# Design review: a nanobody against a GreA/GreB family elongation factor

The starting design was a 120-residue nanobody, modelled against one face of a GreA/GreB family transcription elongation factor from Gammaproteobacteria.

Target sequence: MNYSDIIQALNEASAFDLYRLQTALDNMIDDPKRLIEVKKALRLGMEIEYYDAAANRVEPAIVEKVKQTKAVVKNLRDGKRWQIHLCSINVRGSDTDITLANSTGLSKNELSIGDTVGFVDKNGVEQHGIAVRLNPKTVTVEADQCGWRVSYALLYKVIEHNKD

Starting nanobody: QVQLQESGGGLVQAGGSLRLSCAASGSVSIISEYDWDRQAPGKQRELVATITRGGSTNYADSVKGRFTISRDNAKNTVYLQMNSLKPEDTAVYYCNADVRINRFLGEEYWGQGTQVTVSS

Modelled complex:
């Protein structure tokens, strides 16, 4: 799937078209054939990654139970058990390193230390790095062993799924 | 902050019946569904029955027609009525609760378990 081409087409879509597409996507997510594919890839004790939309990040977890549309996992970051929808589990290993939306600027509460962020430097070059400090008006970003102080207004989040 | 306490386990002859109870305490008003799981010695934990806040139920094939899950919302208690018990029903039975945040995510709580032993 080419996410960049799809996102570009969606930017041209009307609110009406987006509403119709949202409805179709909701039905596709719950398609039993897709859910069966996910369930077949899971086993108890397996380490997986799932997307937490509220936190806007991928979470490492251990599978503890597989249900019809959901799984119970133990999140390795917080040590808690969560029941997640099967669609949030990346069983195919899809590359999640994409830039979501062209919204520029973040607030301090949209970021955590360790998040991957992007910005365009003064030379017009796109830089990606790790947020290592959240200052009052800037974020210190580490990219290619260089430290950058970037205004929150110039940052965007990079969503990625890494299998180091 | 949900605590679950199972009770009602014990030793019973094949063909007999038991009723398990799961008392929920803490933030119980937000529990969206309960499960009963079981784990036999040397086997993986398996889902036995589910009941939602709205009363919808689901059962494992191995227990359909013999087991009934129910809830008493006034007492914050979930029951598993187990009839026509077989030796293969011998297991530790666990109560679980889900507190749904949205359709993709919920908090999951597990009880400590109660032993059911079915002698032949």
């Amino acid at each position: 799937m080419n996410y960049s081409d799809i996102i570009q087409a969606l930017n041209e879509a009307s609110a009406f078209d987006l509403y119709r597409l949202q409805t179709a996507l909701d039905n596709m997510i719950d398609d039993p054939k897709r859910l069966i594919e996910v369930k077949k890839a899971l086993r108890l004790g397996m380490e997986i990654e799932y997307y937490d939309a509220a936190a806007n990040r991928v979470e490492p977890a251990i599978v503890e139970k597989v249900k019809q549309t959901k799984a119970v996992v133990k999140n390795l970051r917080d040590g808690k058990r969560w029941q997640i929808h099967l669609c949030s589990i990346n069983v195919r290993g899809s590359d999640t390193d994409i830039t979501l939306a062209n919204s520029t600027g973040l607030s301090k509460n949209e970021l955590s230390i360790g998040d991957t962020v992007g910005f365009v430097d003064k030379n017009g070059v796109e830089q990606h790095g790790i947020a290592v400090r959240l200052n009052p008006k800037t974020v210190t970003v580490e990219a290619d062993q260089c430290g950058w102080r970037v205004s929150y207004a110039l940052l965007y989040k990079v969503i990625e799924h890494n299998k180091d | 902050q949900v605590q679950l306490q199972e009770s009602g386990g014990g030793l019973v002859q094949a063909g007999g019946s038991l009723r398990l109870s799961c008392a929920a305490s803490g933030s119980v008003s937000i529990i969206s569904e309960y499960d009963w799981d079981r784990q036999a010695p040397g086997k993986q934990r398996e889902l036995v029955a589910t009941i939602t806040r709205g009363g919808s139920t689901n059962y494992a094939d191995s227990v359909k027609g013999r087991f009934t899950i129910s809830r008493d919302n006034a007492k914050n208690t979930v029951y598993l009525q187990m009839n026509s018990l077989k030796p293969e029903d011998t297991a530790v039975y666990y109560c679980n609760a889900d507190v749904r945040i949205n359709r993709f995510l919920g908090e999951e709580y597990w009880g400590q378990g109660t032993q059911v032993t079915v002698s032949s």

Its CDR3 ran alongside the target's strand from R81 to H85, making backbone hydrogen bonds, while acidic residues in CDR1 and the framework faced the target's K65 and K67. Numbering is sequential along each chain and follows no antibody scheme.

All structures and binding outcomes here were computed, and none was measured. Each step made substitutions in the incumbent, the best nanobody up to that point.

## 1. D98Q, F104L, L105I

In CDR3, D98 lay against the target's Q83 and L105 against its W82. F104 covered the target's H85 and C87 and shared a backbone hydrogen bond with H85. Once these substitutions were made, the predicted interaction was undermined. The variant could not be placed reliably, and no single change could be blamed.

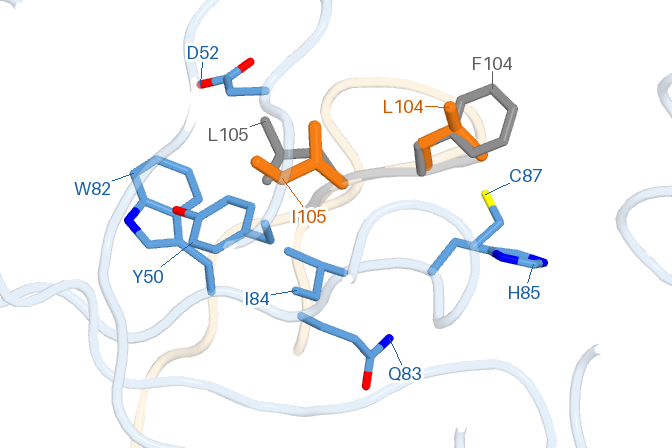
F104L and L105I near the target's W82, H85 and C87, with old side chains gray, new ones orange and target residues blue. The close-ups each come from a single predicted structure, whose polar contacts are dashed; the discussion ignores those that don't recur across predictions.

## 2. R103T

R103, in CDR3, formed a salt bridge with D26 on a target helix. Judged against the incumbent, threonine conferred greatly diminished predicted binding. No dependable pose emerged. Threonine is short and neutral, so the loop probably lost an anchor that needed arginine's reach and charge.

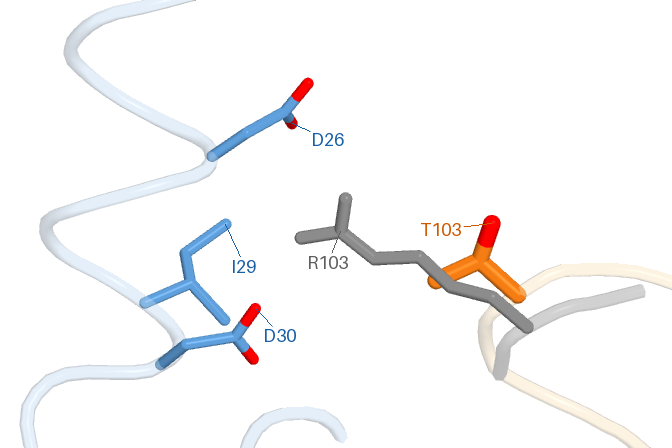
R103T with the target's D26, I29 and D30.

## 3. E33D, F104L, L105W

E33, in CDR1, paired with the target's K67, while F104 and L105 rested on its H85, C87 and W82. The variant was predicted to bind far more loosely than the incumbent. Its position was uncertain. Losing the ring at 104 or crowding 105 with tryptophan could each have spoiled the fit.

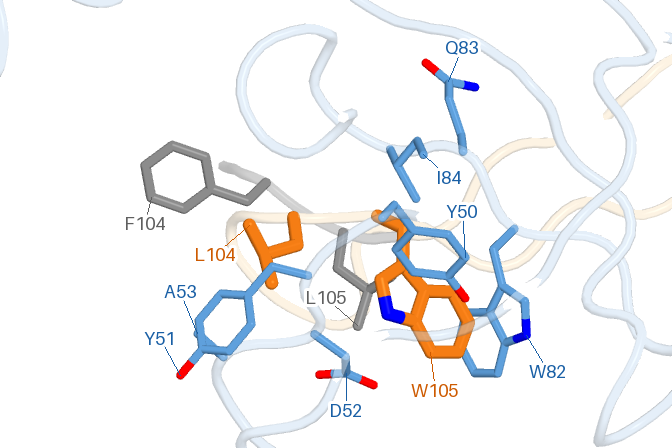
F104L and L105W, laid onto the earlier pose, near the target's Y50, D52 and W82.

## 4. F104L, L105R, G106R

These neighbors followed the target strand, with G106 bonded backbone to backbone with the target's Q83. Modelled binding moved sharply downward, and no binding mode stood out. The added arginines may have been too bulky, or unwelcome on a face already rich in lysine.

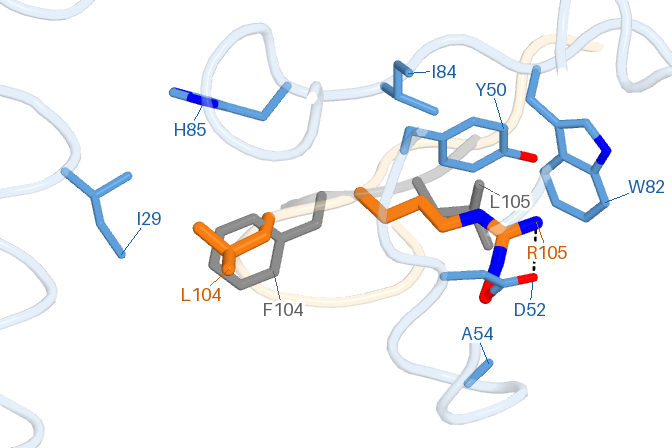
F104L and L105R near the target's D52, W82 and H85.

## 5. E33G, F104T, G106E

The old residues supplied a salt bridge to the target's K67 and backbone bonds to its H85 and Q83. With all three replaced, the computed interaction was severely weakened. The nanobody had no settled placement. A charge and an aromatic ring had gone and the glycine had acquired a side chain, any of which might have mattered.

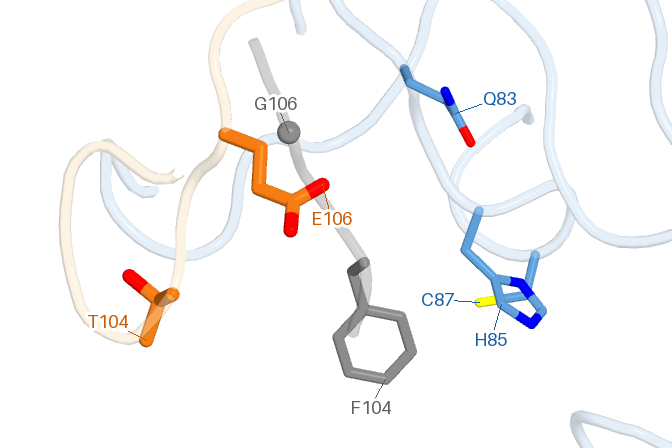
F104T and G106E, laid onto the earlier pose, with the target's Q83, H85 and C87.

## 6. D98N

D98 touched the target's Q83 without a hydrogen bond. Against the incumbent, asparagine conferred improved predicted binding, and it was carried forward.

N98 kept the contact and added a hydrogen bond to Q83, although the nanobody's R100 lost its packing against the target's K70 and its bond to the Q83 backbone. Asparagine is about the size of aspartate but neutral and able to donate hydrogen bonds, which plausibly suited the neighboring glutamine.

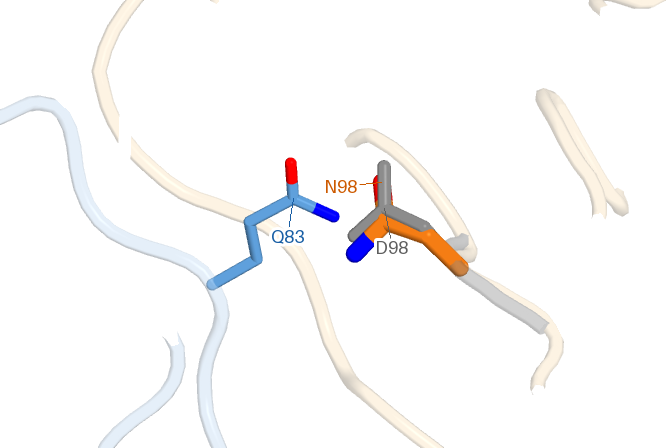
D98N beside the target's Q83.

## 7. R103Q, E108R

R103 now bridged to both D26 and D30 of the target. E108, later in CDR3, paired with the target's K65, lay across V72, R81 and W82, and bonded to the R81 backbone. The variant was expected to be a far looser binder, and it yielded no trustworthy pose. Glutamine could not replace the salt bridges, and arginine at 108 may have been repelled by the target's basic residues.

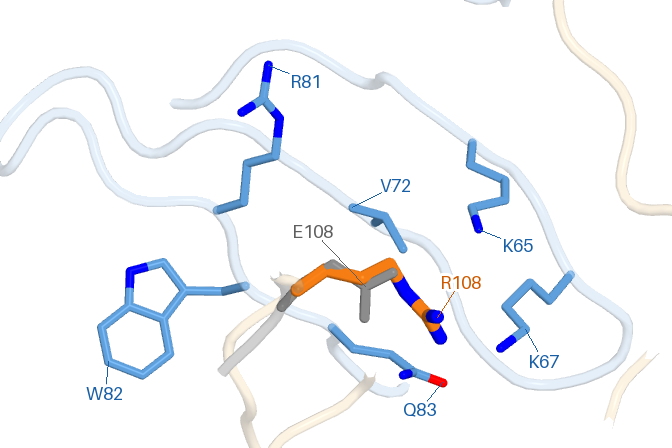
E108R, laid onto the earlier pose, among the target's K65, V72, R81 and W82.

## 8. N58S, R103N, E108L

N58, in CDR2, only grazed the target's Q68, while R103 and E108 held their salt bridges. Predicted binding fell steeply, and the placement was unresolved. Losing R103 had sufficed for such a fall in step 2, so this result said little about the other substitutions.

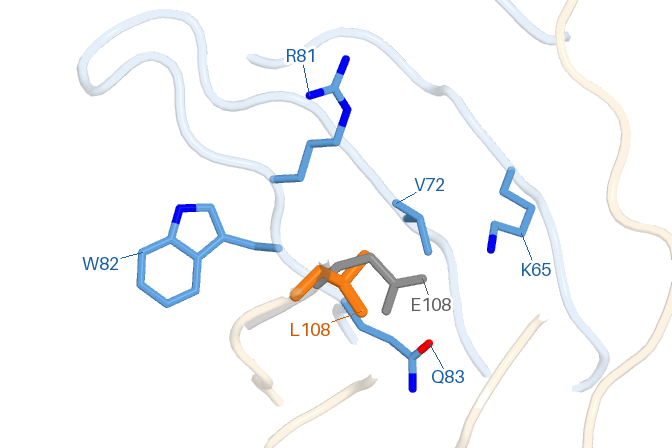
E108L with the target's K65, V72, R81 and W82.

## 9. E33D, N58T, E108Y

E33 paired with the target's K67, N58 brushed its Q68, and E108 spanned the patch from K65 to W82. Once these substitutions were made, the modelled interaction was strengthened, and the variant became the incumbent.

D33 traded the salt bridge for a hydrogen bond to the target's Q83, and T58 made no lasting contact. Y108 hydrogen-bonded to K65 and retained the V72, R81 and W82 contacts and the backbone bond. Elsewhere in the nanobody, N98 lost its hydrogen bond, D37 stopped resting against K65, and R100 no longer sat near the like-charged K70. Tyrosine may have suited this partly greasy patch, but the step did not separate the three changes.

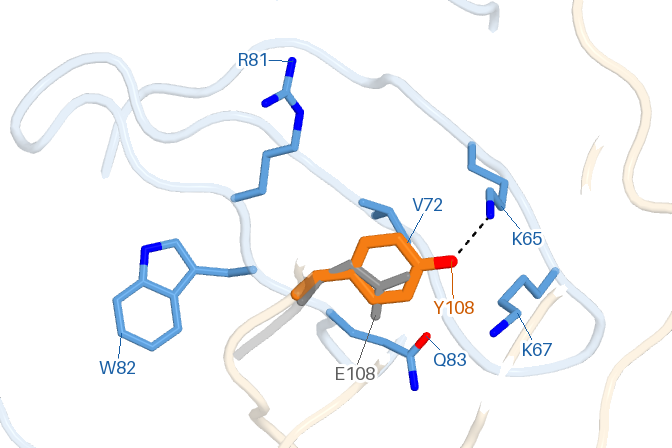
E108Y with the target's K65, V72, R81 and W82.

## 10. L105T, G106M, E107V

L105 and E107 both leaned on the target's W82, and G106 between them bonded to the Q83 backbone. The substitutions conferred much poorer predicted binding, with no reliable pose. Shorter side chains may have covered W82 less well, or methionine may have disturbed the glycine's place along the strand.

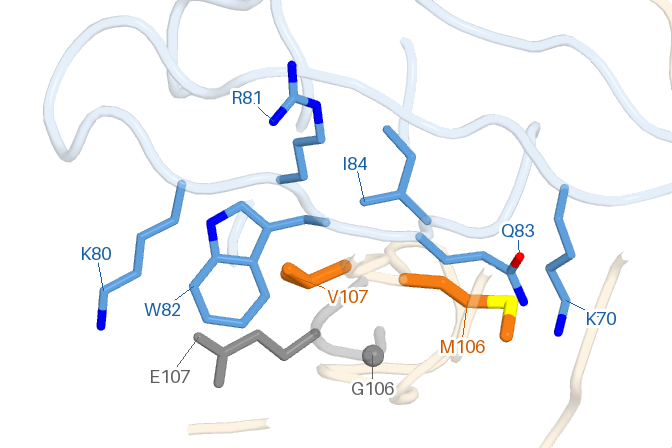
G106M and E107V, laid onto the earlier pose, near the target's K70, W82 and Q83.

## 11. G106Y

G106 met the target's Q83 through backbone alone. The tyrosine variant was predicted to bind far less tightly than the incumbent.

Y106 nevertheless kept the backbone bond and added contacts with the target's K70 and Q83, so the contacts did not explain the loss. The loop may need glycine's small size or conformational freedom, which would fit every replacement tried here.

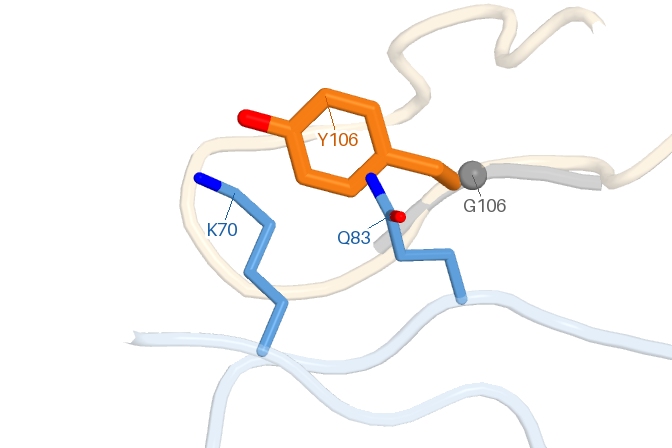
G106Y beside the target's K70 and Q83.

## 12. D35H

D35, in CDR1, formed salt bridges with both K65 and K67 of the target. Computed binding moved far downward, and the complex could not be modelled with confidence. Histidine is larger and lacks the negative charge, so it probably could not hold the lysine pair.

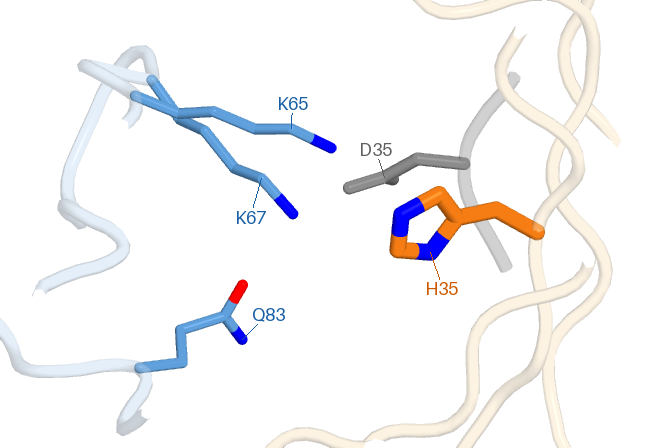
D35H with the target's K65, K67 and Q83.

## 13. Y108E

Y108 hydrogen-bonded to the target's K65 and covered V72, R81 and W82. Once glutamate was restored, the predicted interaction was weakened.

E108 regained the K65 salt bridge but lost contact with W82. The nanobody's D37 again touched K65, and N98 again hydrogen-bonded to Q83, without making up the difference. This isolated tyrosine's contribution and suggested that covering the patch was worth more than the charge pair.

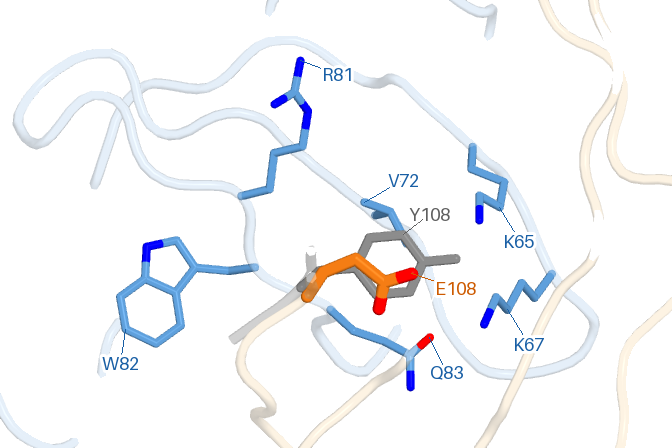
Y108E with the target's K65, V72, R81 and W82.

## 14. D35T, N98D, I101L

D35 held the target's two lysines, N98 touched its Q83, and I101, in CDR3, lay against its W82. Judged against the incumbent, these substitutions greatly reduced predicted binding.

T35 made no stable contact, L101 scarcely reached W82, and Y108 lost W82 too. D98 hydrogen-bonded to Q83, R103 drew further contacts from the target's D26, and R100 again sat near the like-charged K70. The missing D35 salt bridges were a likely cause, in line with step 12, though the other changes could have contributed.

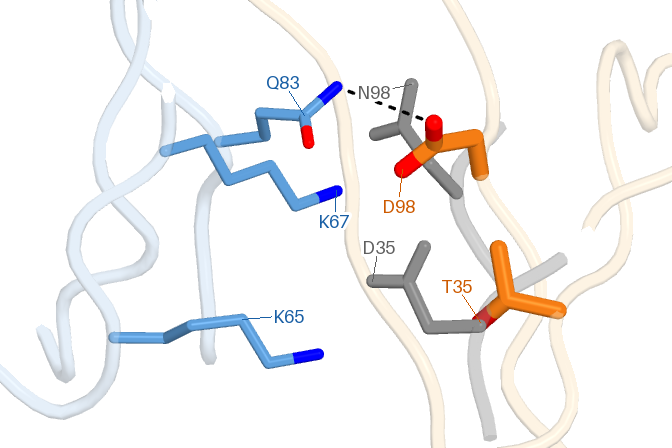
D35T and N98D with the target's K65, K67 and Q83.

## 15. R53S, V99I

Neither R53 in CDR2 nor V99 in CDR3 touched the target consistently. The variant was predicted to bind more tightly, and it became the incumbent.

S53 and I99 also stayed clear of the target, so contacts offered no explanation. Less positive charge or a better-supported loop might have helped, but neither substitution was tested alone.

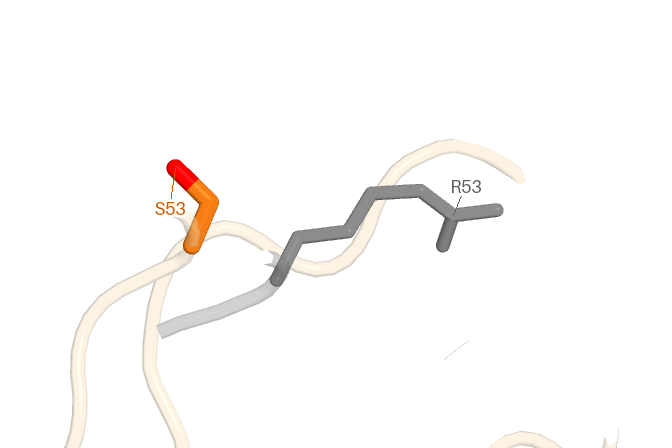
R53S, with no target residue close enough to be drawn.

## 16. N98L, R103S, F104Y

N98 touched the target's Q83, R103 paired with its D26 and D30, and F104 covered its H85 and C87. Modelled binding dropped heavily, leaving no convincing pose. As with every other replacement of R103, losing the positive charge was a plausible cause, which left L98 and Y104 hard to judge.

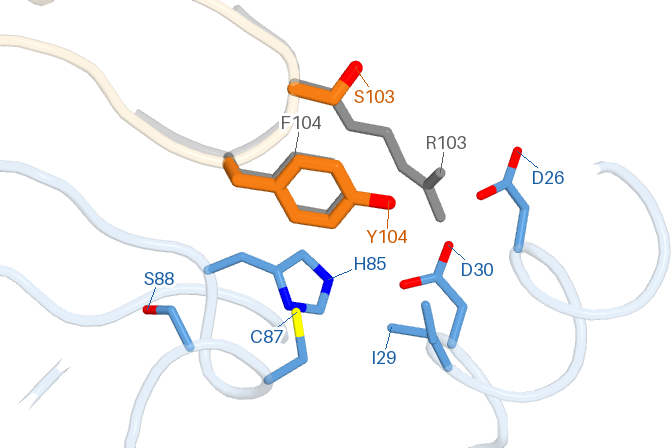
F104Y and R103S near the target's D26, D30, H85 and C87.

## 17. D35Q, G106I

D35 bridged the target's K65 and K67, and G106 bonded to its Q83 backbone. With both replaced, the expected interaction was badly undermined, and the orientation remained uncertain. Each position had already proved sensitive alone, so both the lost charge and the added bulk may have counted.

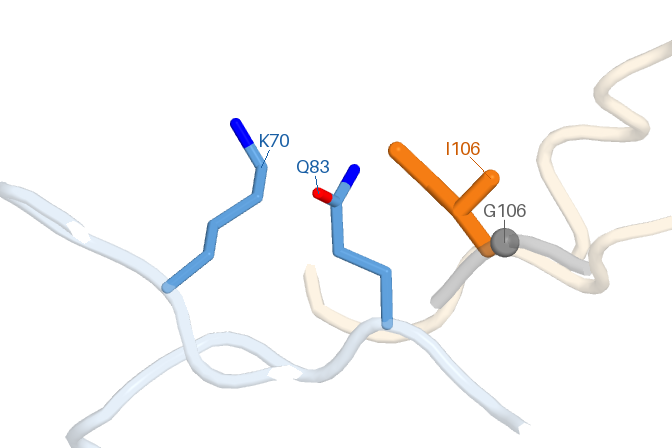
G106I beside the target's K70 and Q83.

## The best design and what the target wants

The best design came from step 15 and carried E33D, R53S, N58T, D98N, V99I and E108Y. Its predicted binding was far better than the starting design's, with moderate confidence in the modelled interface.

Final nanobody: QVQLQESGGGLVQAGGSLRLSCAASGSVSIISDYDWDRQAPGKQRELVATITSGGSTTYADSVKGRFTISRDNAKNTVYLQMNSLKPEDTAVYYCNANIRINRFLGEYYWGQGTQVTVSS

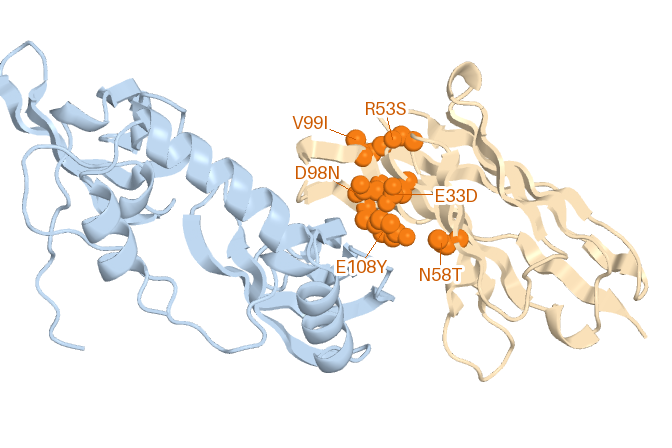
The final complex, with the target pale blue, the nanobody pale orange and side chains that differ from the start as orange spheres.

The predictions favored a CDR3 paired with the target strand through the backbones of F104, G106 and Y108, with complementary charges on either side. In the nanobody, R103 met the target's D26 and D30, while D35 met K65 and K67, supported by D33 and D37. Tyrosine was preferred to glutamate at 108, where it covered the target's V72, R81 and W82 and still hydrogen-bonded to K65. Neutral asparagine was preferred to aspartate at 98, beside the target's Q83.

The nanobody's I101, L105 and E107 completed the cover over the target's W82, and F104 lay over its H85 and C87. These were changed only in combinations, so the case for keeping them was less certain. The predictions argued most clearly against removing the positive charge at 103, removing the negative charge at 35, or replacing glycine at 106 with a bulky residue, even one that added contacts.